Residue replacements in a minibinder against an HxlR family regulator

The target is a DNA-binding transcriptional regulator of the HxlR family from Actinomycetes. Its site is mostly helical, with a few loop residues, and is addressed here by a 69-residue helical minibinder.

Target sequence: MGEAHEPRSGCPINAAVEVFGDRWSLLVLRDIIFGGRRYFRELQAGSMEGIASNILADRLKRLVEFGLLTREDVRPGQRARYSLTEPAIQLVPVFAQLGSWGARHRPTSSELRAGAEVLEQGGPALWLELMDELRRSHLGSPPAASSS

Starting binder sequence: SAEAARRNRDAMLRFADELQRFADENPGALGDPRVQFSIEMFKRLIRVGPRLLAPEDAELIRRFLRSLQ

Here is the predicted structure of the unmutated complex.
Amino acid sequence: MGEAHEPRSGCPINAAVEVFGDRWSLLVLRDIIFGGRRYFRELQAGSMEGIASNILADRLKRLVEFGLLTREDVRPGQRARYSLTEPAIQLVPVFAQLGSWGARHRPTSSELRAGAEVLEQGGPALWLELMDELRRSHLGSPPAASSS
Amino acid sequence: SAEAARRNRDAMLRFADELQRFADENPGALGDPRVQFSIEMFKRLIRVGPRLLAPEDAELIRRFLRSLQ
């Protein structure tokens, strides 16, 4: 019987893989978290790996369905704005460690590796500060006036 | 710790140096998605990282970032 079961096992790693285990989902999230992109056109134009529009549309829909993003439709004819959810914001430490692994074990460019090094060297203190900034800008904090 | 703050400053300065080198070697680089991503990432790290840097070091890095616009 070929009945789909989600998740396929009780393993937490498998649970994450079923959300992120394709070539694009983590990269879309990377571009929102670190690249500041919040709109479809920005995500497509800013894709370092050249994501096709149909793939981007599909991945954004899936990320909303999984609860990693919310989509705000302002008005007909206006571009929808994507926001991170708390589960997505908690990926900051995951991206730091994933980037560190990639920098050590795979070919990377020196300019992009330099950014990964800052994130790694800053450690949990930096990751917490970055997550707090993302919470303010994505989770319905008061209008984005400078905090101080 | 002072040693941790020094390491963080050094990593941030290396990041700024890599961005400058890439921009110098690639005329028109500001349109490149890799440069745009790196600049935005750097802006975000600088916004939250001053608590990990001395104020004068953080201001120098912010001034550098503005020069890339």

Every effect described comes from a computed assessment of a predicted interface, so neither structures nor outcomes are measured. Initially, binder helix 1 lies along the target from Ser110 to Gln121. Binder helix 2 runs from target Gly46 and Met48, past Phe34, to Leu126, Glu129 and Glu133. Each mutant is compared with the parent sequence, meaning the best design at that point.

Glu18→Met replaces a helix 1 residue that hydrogen bonds to target Ser110 and touches Glu111 and Ala114. The replacement is predicted to be harmless but brings no gain, and is not kept. Methionine reaches only target Glu111, which suggests that the hydrogen bond is dispensable.

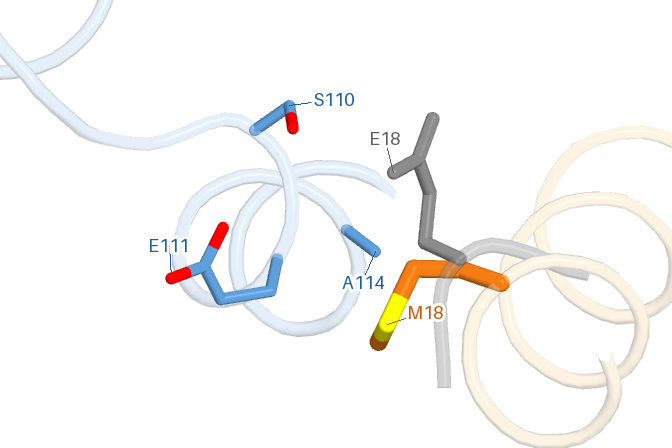
Glu18→Met near target Ser110, Glu111 and Ala114, with the old side chain gray, the new one orange and target residues blue. Throughout, dashed lines are the polar contacts of just the one model drawn; the discussion ignores those that don't recur across predictions.

Leu45→Ile alters a helix 2 residue resting against target Val118 and Leu126. The modelled interaction gets stronger, and Ile45 enters the parent sequence. Isoleucine keeps both partners. Binder Phe42 gains target Ala114 and Gly115, and binder Leu52 gains Ala125, while binder Ala11 and Met12 lose contacts. Branching nearer the backbone may seat helix 2 more favorably.

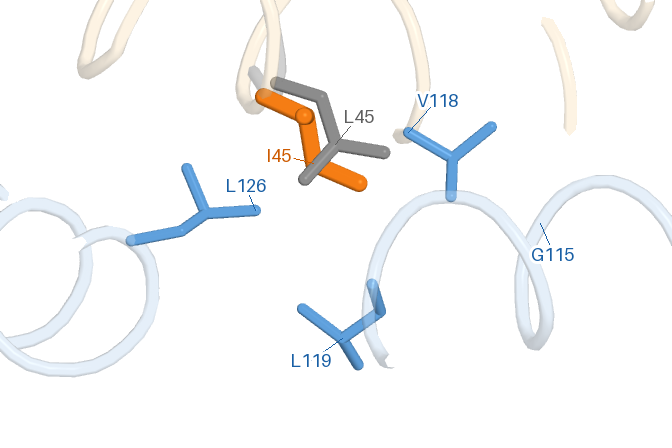
Leu45→Ile beside target Gly115, Val118, Leu119 and Leu126.

Glu40→Gln + Val48→Met + Leu52→Lys + Phe64→Met spans helices 2 and 3. Glu40 touches target Gly35; Val48 meets target Glu129, Leu130 and Glu133; Leu52 covers target Ala125 and Leu126; and Phe64 reaches target Glu111. Together the replacements are predicted to be very harmful and are discarded. The binder shifts, and although Gln40 and Met48 keep their partners, Lys52 and Met64 have none. Placing a charge at the nonpolar patch beneath position 52 is a plausible cause, but is not tested alone.

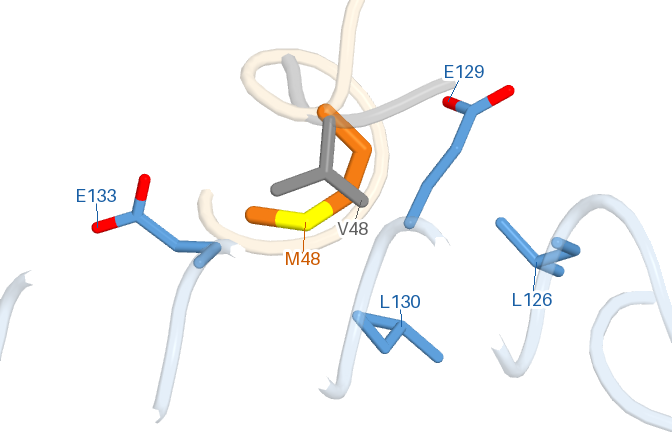
Val48→Met with target Leu126, Glu129, Leu130 and Glu133.

Leu60→Ala shortens a helix 3 side chain in contact with target Val118. The modelled interaction is essentially unchanged, and Leu60 stays. Alanine does not reach the target, so this contact probably contributes little.

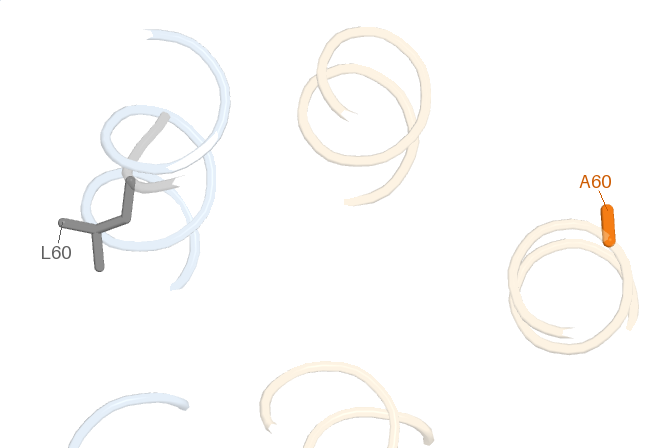
Leu60→Ala, with the old binder laid onto the new pose and no target residue near enough to draw.

Asn8→Tyr changes a helix 1 residue that has no consistent partner on the target. The modelled interaction becomes much stronger, and Tyr8 is carried forward. Tyrosine lies against target Gln121 and Gly122, while binder Arg7 gains a hydrogen bond to Gln121 and binder Phe42 leaves Ala114 and Gly115. Glycine leaves the backbone of a helix exposed, which likely gives the flat ring a surface to cover.

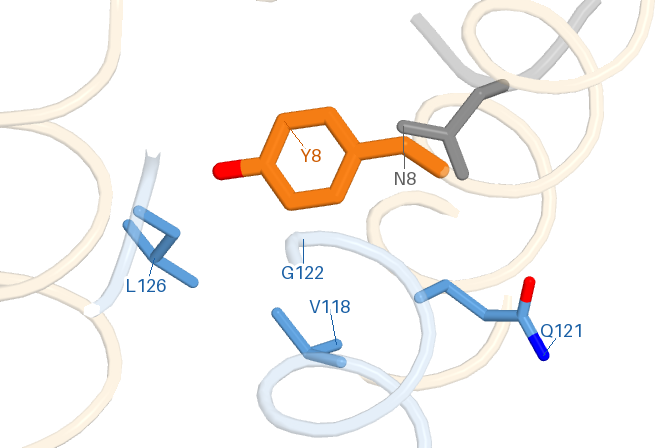
Asn8→Tyr near target Val118, Gln121, Gly122 and Leu126, with the old binder laid onto the new pose.

Phe37→Asn removes a helix 2 ring that sits among target Arg30, Phe34, Gly35 and Met48. The prediction is a much weaker interaction, and the parent sequence stands. Asparagine hydrogen bonds to target Asp31 and the Gly46 backbone. In this sequence, those bonds apparently fail to repay the loss of a large nonpolar surface.

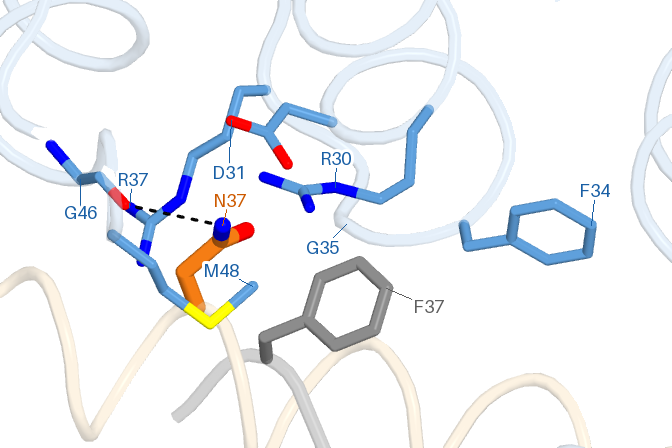
Phe37→Asn among target Arg30, Asp31, Phe34, Gly35, Gly46 and Met48.

Phe37→Asn + Ser38→Val + Arg44→Thr + Ile46→Leu removes the same ring along with other helix 2 side chains. Ser38 only grazes target Glu111 and Leu112, Arg44 brushes target Ile33 to Gly36 and Leu130, and Ile46 has no regular contact. This combination is predicted to be helpful and becomes the parent sequence. Asn37 again bonds to target Asp31 and Gly46, Val38 meets target Met48, and Thr44 rests on target Phe34 and hydrogen bonds to its backbone. Leu46 stays off the interface. Val38 and Thr44 may compensate for the missing ring by taking over two of its partners, although no single replacement can be credited from this mutant.

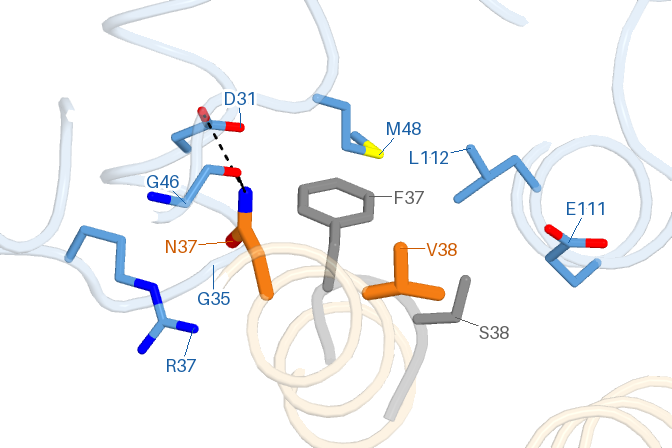
Phe37→Asn + Ser38→Val with target Asp31, Arg37, Gly46, Met48 and Leu112.

Asn37→Lys exchanges the amide that bonds to target Asp31 and Gly46 and touches target Arg37. The modelled interaction gets weaker, so Asn37 remains. Lysine bonds to the backbone of target Ala45 but, despite its charge, does not pair with Asp31. Its length and the nearby positive charge of target Arg37 may both work against it.

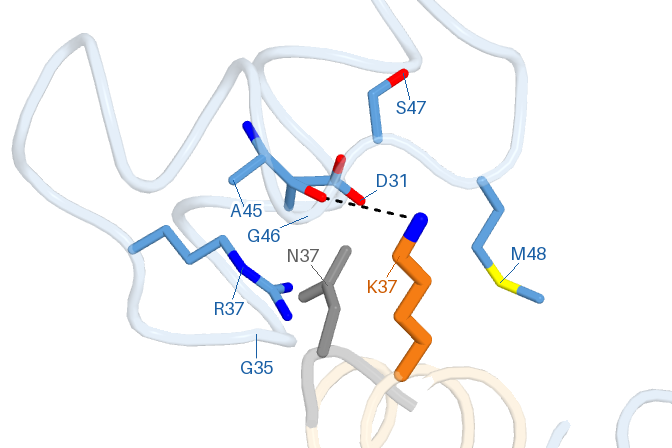
Asn37→Lys near target Asp31, Arg37, Ala45 and Gly46.

Glu40→Gln neutralizes a helix 2 residue adjoining target Gly35. With no appreciable change predicted, Glu40 is retained. Glutamine makes the same contact, which suggests that the charge matters little here.

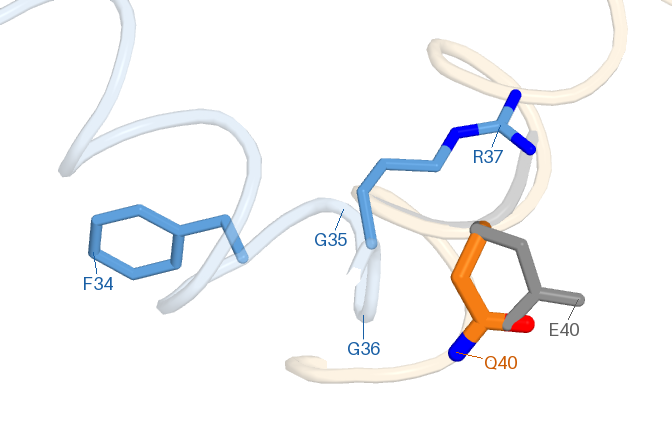
Glu40→Gln alongside target Phe34, Gly35, Gly36 and Arg37.

Tyr8→Glu + Arg34→Leu + Thr44→Ala + Arg51→Glu involves both ends of the interface and its middle. Tyr8 covers target Gln121 and Gly122, Arg34 follows target Gly46 to Met48, and Thr44 bonds to target Phe34. Arg51 forms salt bridges with target Glu129 and Glu133, near Arg136. The mutant is predicted to be very harmful to binding and is dropped. It cannot be placed reliably on the target, so its contacts are unknown. Glu51 could be repelled by the two target glutamates, but the other losses may matter as much.

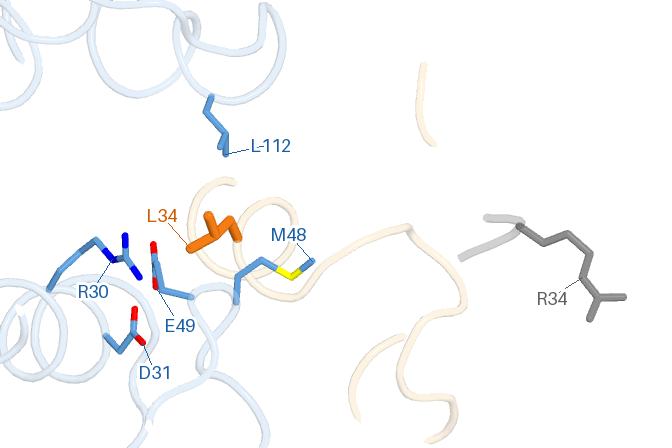
Arg34→Leu near target Arg30, Asp31, Met48, Glu49 and Leu112, with the old binder laid onto the new pose.

In Tyr8→Leu + Arg21→Tyr + Asn37→Lys + Glu40→Gln, the outgoing Arg21 of helix 1 hydrogen bonds to target Ser110. Tyr8 meets target Gln121 and Gly122, Asn37 bonds to target Asp31 and Gly46, and Glu40 touches target Gly35. The modelled interaction gets much weaker, and none is kept. Leu8 holds the tyrosine's partners and adds target Val118, but Tyr21 and Gln40 lose contact, and Lys37 touches only target Phe34. Lys37 probably contributes, given its effect alone, while the source of the further decline is unresolved.

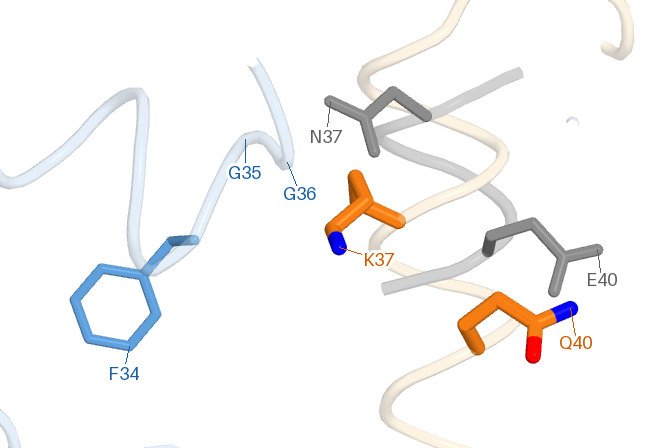
Asn37→Lys + Glu40→Gln by target Phe34, Gly35 and Gly36, with the old binder laid onto the new pose.

Pro50→Ala concerns a helix 2 residue that does not engage the target. It is predicted to be harmless, and the parent sequence stays as it is. Alanine also makes no contact, and small rearrangements elsewhere appear to have no net effect.

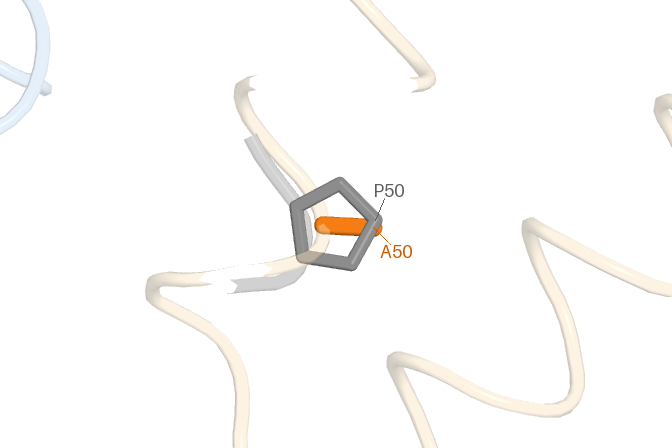
Pro50→Ala, with no target residue close enough to draw.

Phe15→Ala takes away a helix 1 ring lying over target Ala114, Gly115 and Val118. The modelled interaction holds steady, and the replacement is not adopted. Alanine keeps only target Ala114, while binder Ile45 picks up Gly115. The ring seems less important than its contacts imply, perhaps because neighbors cover the same surface.

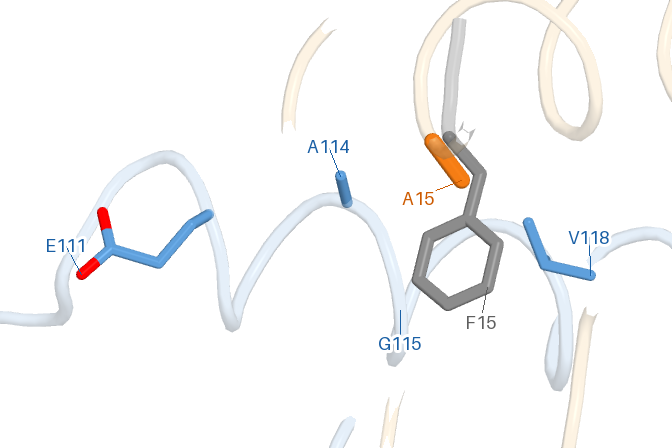
Phe15→Ala opposite target Glu111, Ala114, Gly115 and Val118.

Glu18→Thr removes a carboxylate that bonds to target Ser110 and sits near Ala114 and the like-charged Glu111. The predicted effect is neutral, leaving Glu18 in place. Threonine touches target Glu111 and Ala114 without the hydrogen bond. As with methionine, either that bond is worth little or relief of repulsion offsets its loss.

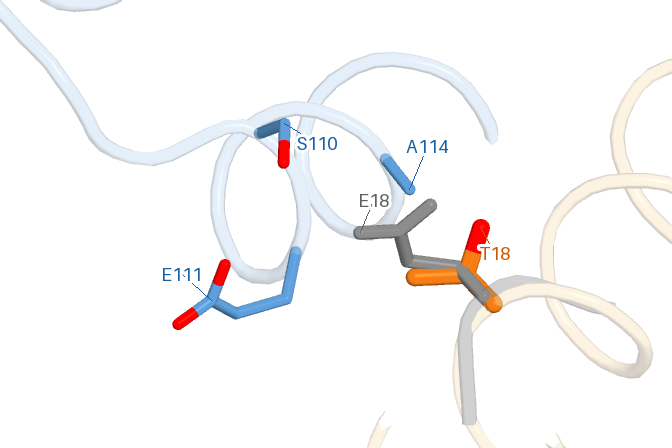
Glu18→Thr with target Ser110, Glu111 and Ala114.

Asn37→Gln lengthens the side chain bridging target Asp31 and the Gly46 backbone. This is predicted to be harmless, though no better, so Asn37 stays. Glutamine hydrogen bonds to target Asp31 and Arg37 and touches Gly46 and Met48. Either neutral amide can apparently satisfy this polar patch.

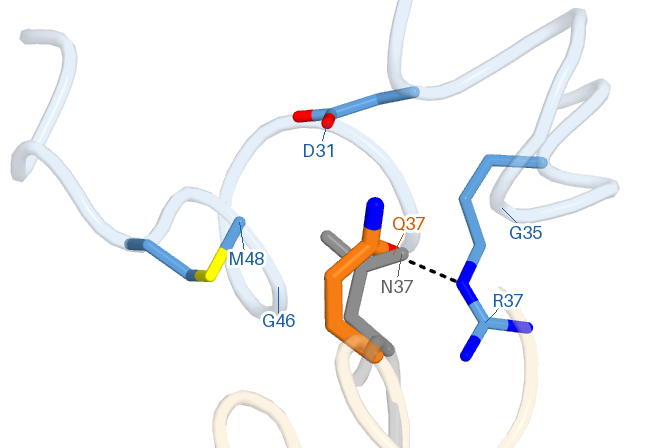
Asn37→Gln among target Asp31, Gly35, Arg37, Gly46 and Met48.

Asn37→Phe puts the starting residue back in place of the amide bonded to target Asp31 and Gly46. A much weaker modelled interaction results, and the mutant is set aside. The ring lies against target Asp31, Gly35, Arg37 and Met48 without regaining Arg30 or Phe34. With Val38, Thr44 and Leu46 in the binder, it probably covers charged groups to which it cannot hydrogen bond. The preference at position 37 thus reverses with the surrounding sequence.

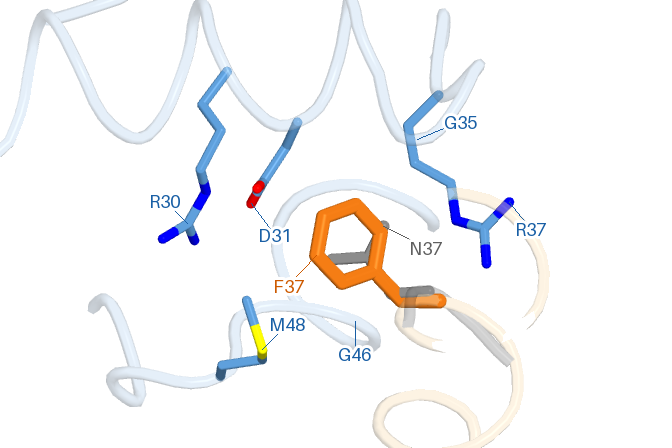
Asn37→Phe near target Arg30, Asp31, Gly35, Arg37 and Met48.

Gln36→Glu adds a negative charge at a helix 2 position in marginal contact with target Arg37. The modelled interaction gets neither stronger nor weaker, and Gln36 is retained. Glutamate remains at the fringe and forms no salt bridge, which likely explains the lack of effect.

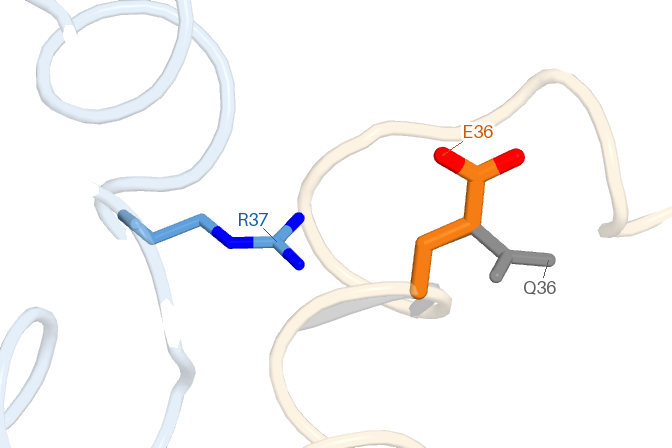
Gln36→Glu beside target Arg37.

Phe42→Ala trims a helix 2 ring whose target partner is now Glu111. The replacement is predicted to be helpful and joins the parent sequence. Alanine itself is out of contact, but binder Val38 gains target Leu112, and binder Glu18 no longer holds its charge close to target Glu111. Removing bulk may let the neighboring residues settle more favorably.

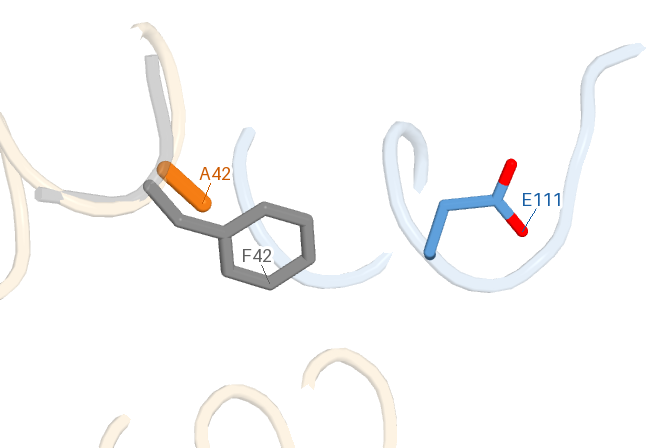
Phe42→Ala next to target Glu111.

Tyr8→Phe + Phe22→Asn + Arg51→Ser + Leu52→Gly alters helices 1 and 2. Tyr8 lies on target Gln121 and Gly122, Phe22 on target Glu111, and Leu52 on target Ala125 and Leu126, while Arg51 pairs with target Glu129 and Glu133. The modelled interaction gets far weaker, and the parent sequence is unchanged. No dependable arrangement of the complex emerges, so new contacts cannot explain the result. Lost salt bridges, reduced nonpolar surface and a helix loosened by glycine are all candidates.

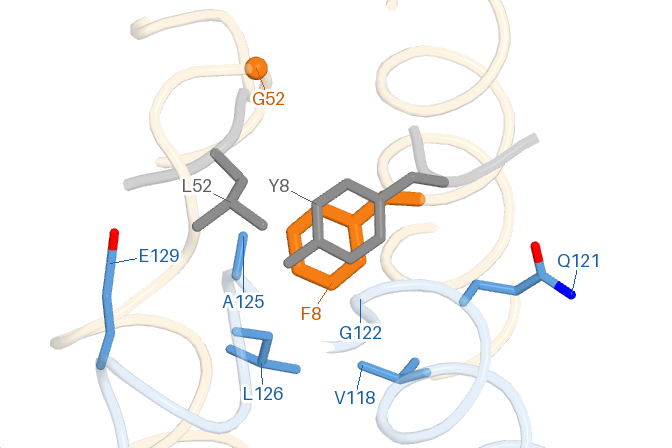
Tyr8→Phe + Leu52→Gly with target Gln121, Gly122, Ala125, Leu126 and Glu129.

The best design overall carries Asn8→Tyr + Phe37→Asn + Ser38→Val + Phe42→Ala + Arg44→Thr + Leu45→Ile + Ile46→Leu. Its interface is predicted with confidence, and its modelled interaction is much stronger than that of the starting binder.

Final binder sequence: SAEAARRYRDAMLRFADELQRFADENPGALGDPRVQNVIEMAKTILRVGPRLLAPEDAELIRRFLRSLQ

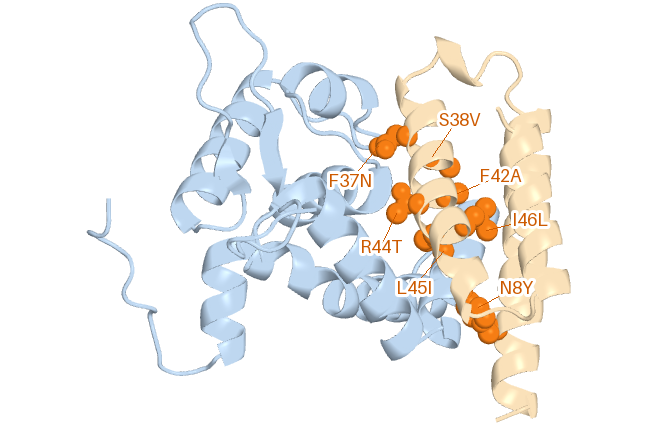
The final complex, with the target pale blue, the binder pale orange and side chains that differ from the start as orange spheres.

Against this target, the predictions favor a binder whose helix 2 spans the site, supported by tyrosine at position 8 of helix 1 over target Gln121 and Gly122. Binder position 37 is best a neutral amide bonded to target Asp31, provided it comes with the accompanying set of Val38 against target Met48, Thr44 bonded to the target Phe34 backbone, and Leu46. Isoleucine suits position 45, over target Val118 and Leu119, and a small side chain suits position 42. Binder Arg51 complements target Glu129 and Glu133, and binder Leu52 covers target Ala125 and Leu126. Both appear worth preserving, although that evidence comes only from combined replacements.

Binder positions 15, 18, 36, 40, 50 and 60 tolerate the single replacements tried. The predictions disfavor lysine at position 37, asparagine there without its accompanying set, and phenylalanine there once that set is present. With less certainty, they also argue against removing the positive charge at position 51 or the nonpolar side chain at position 52.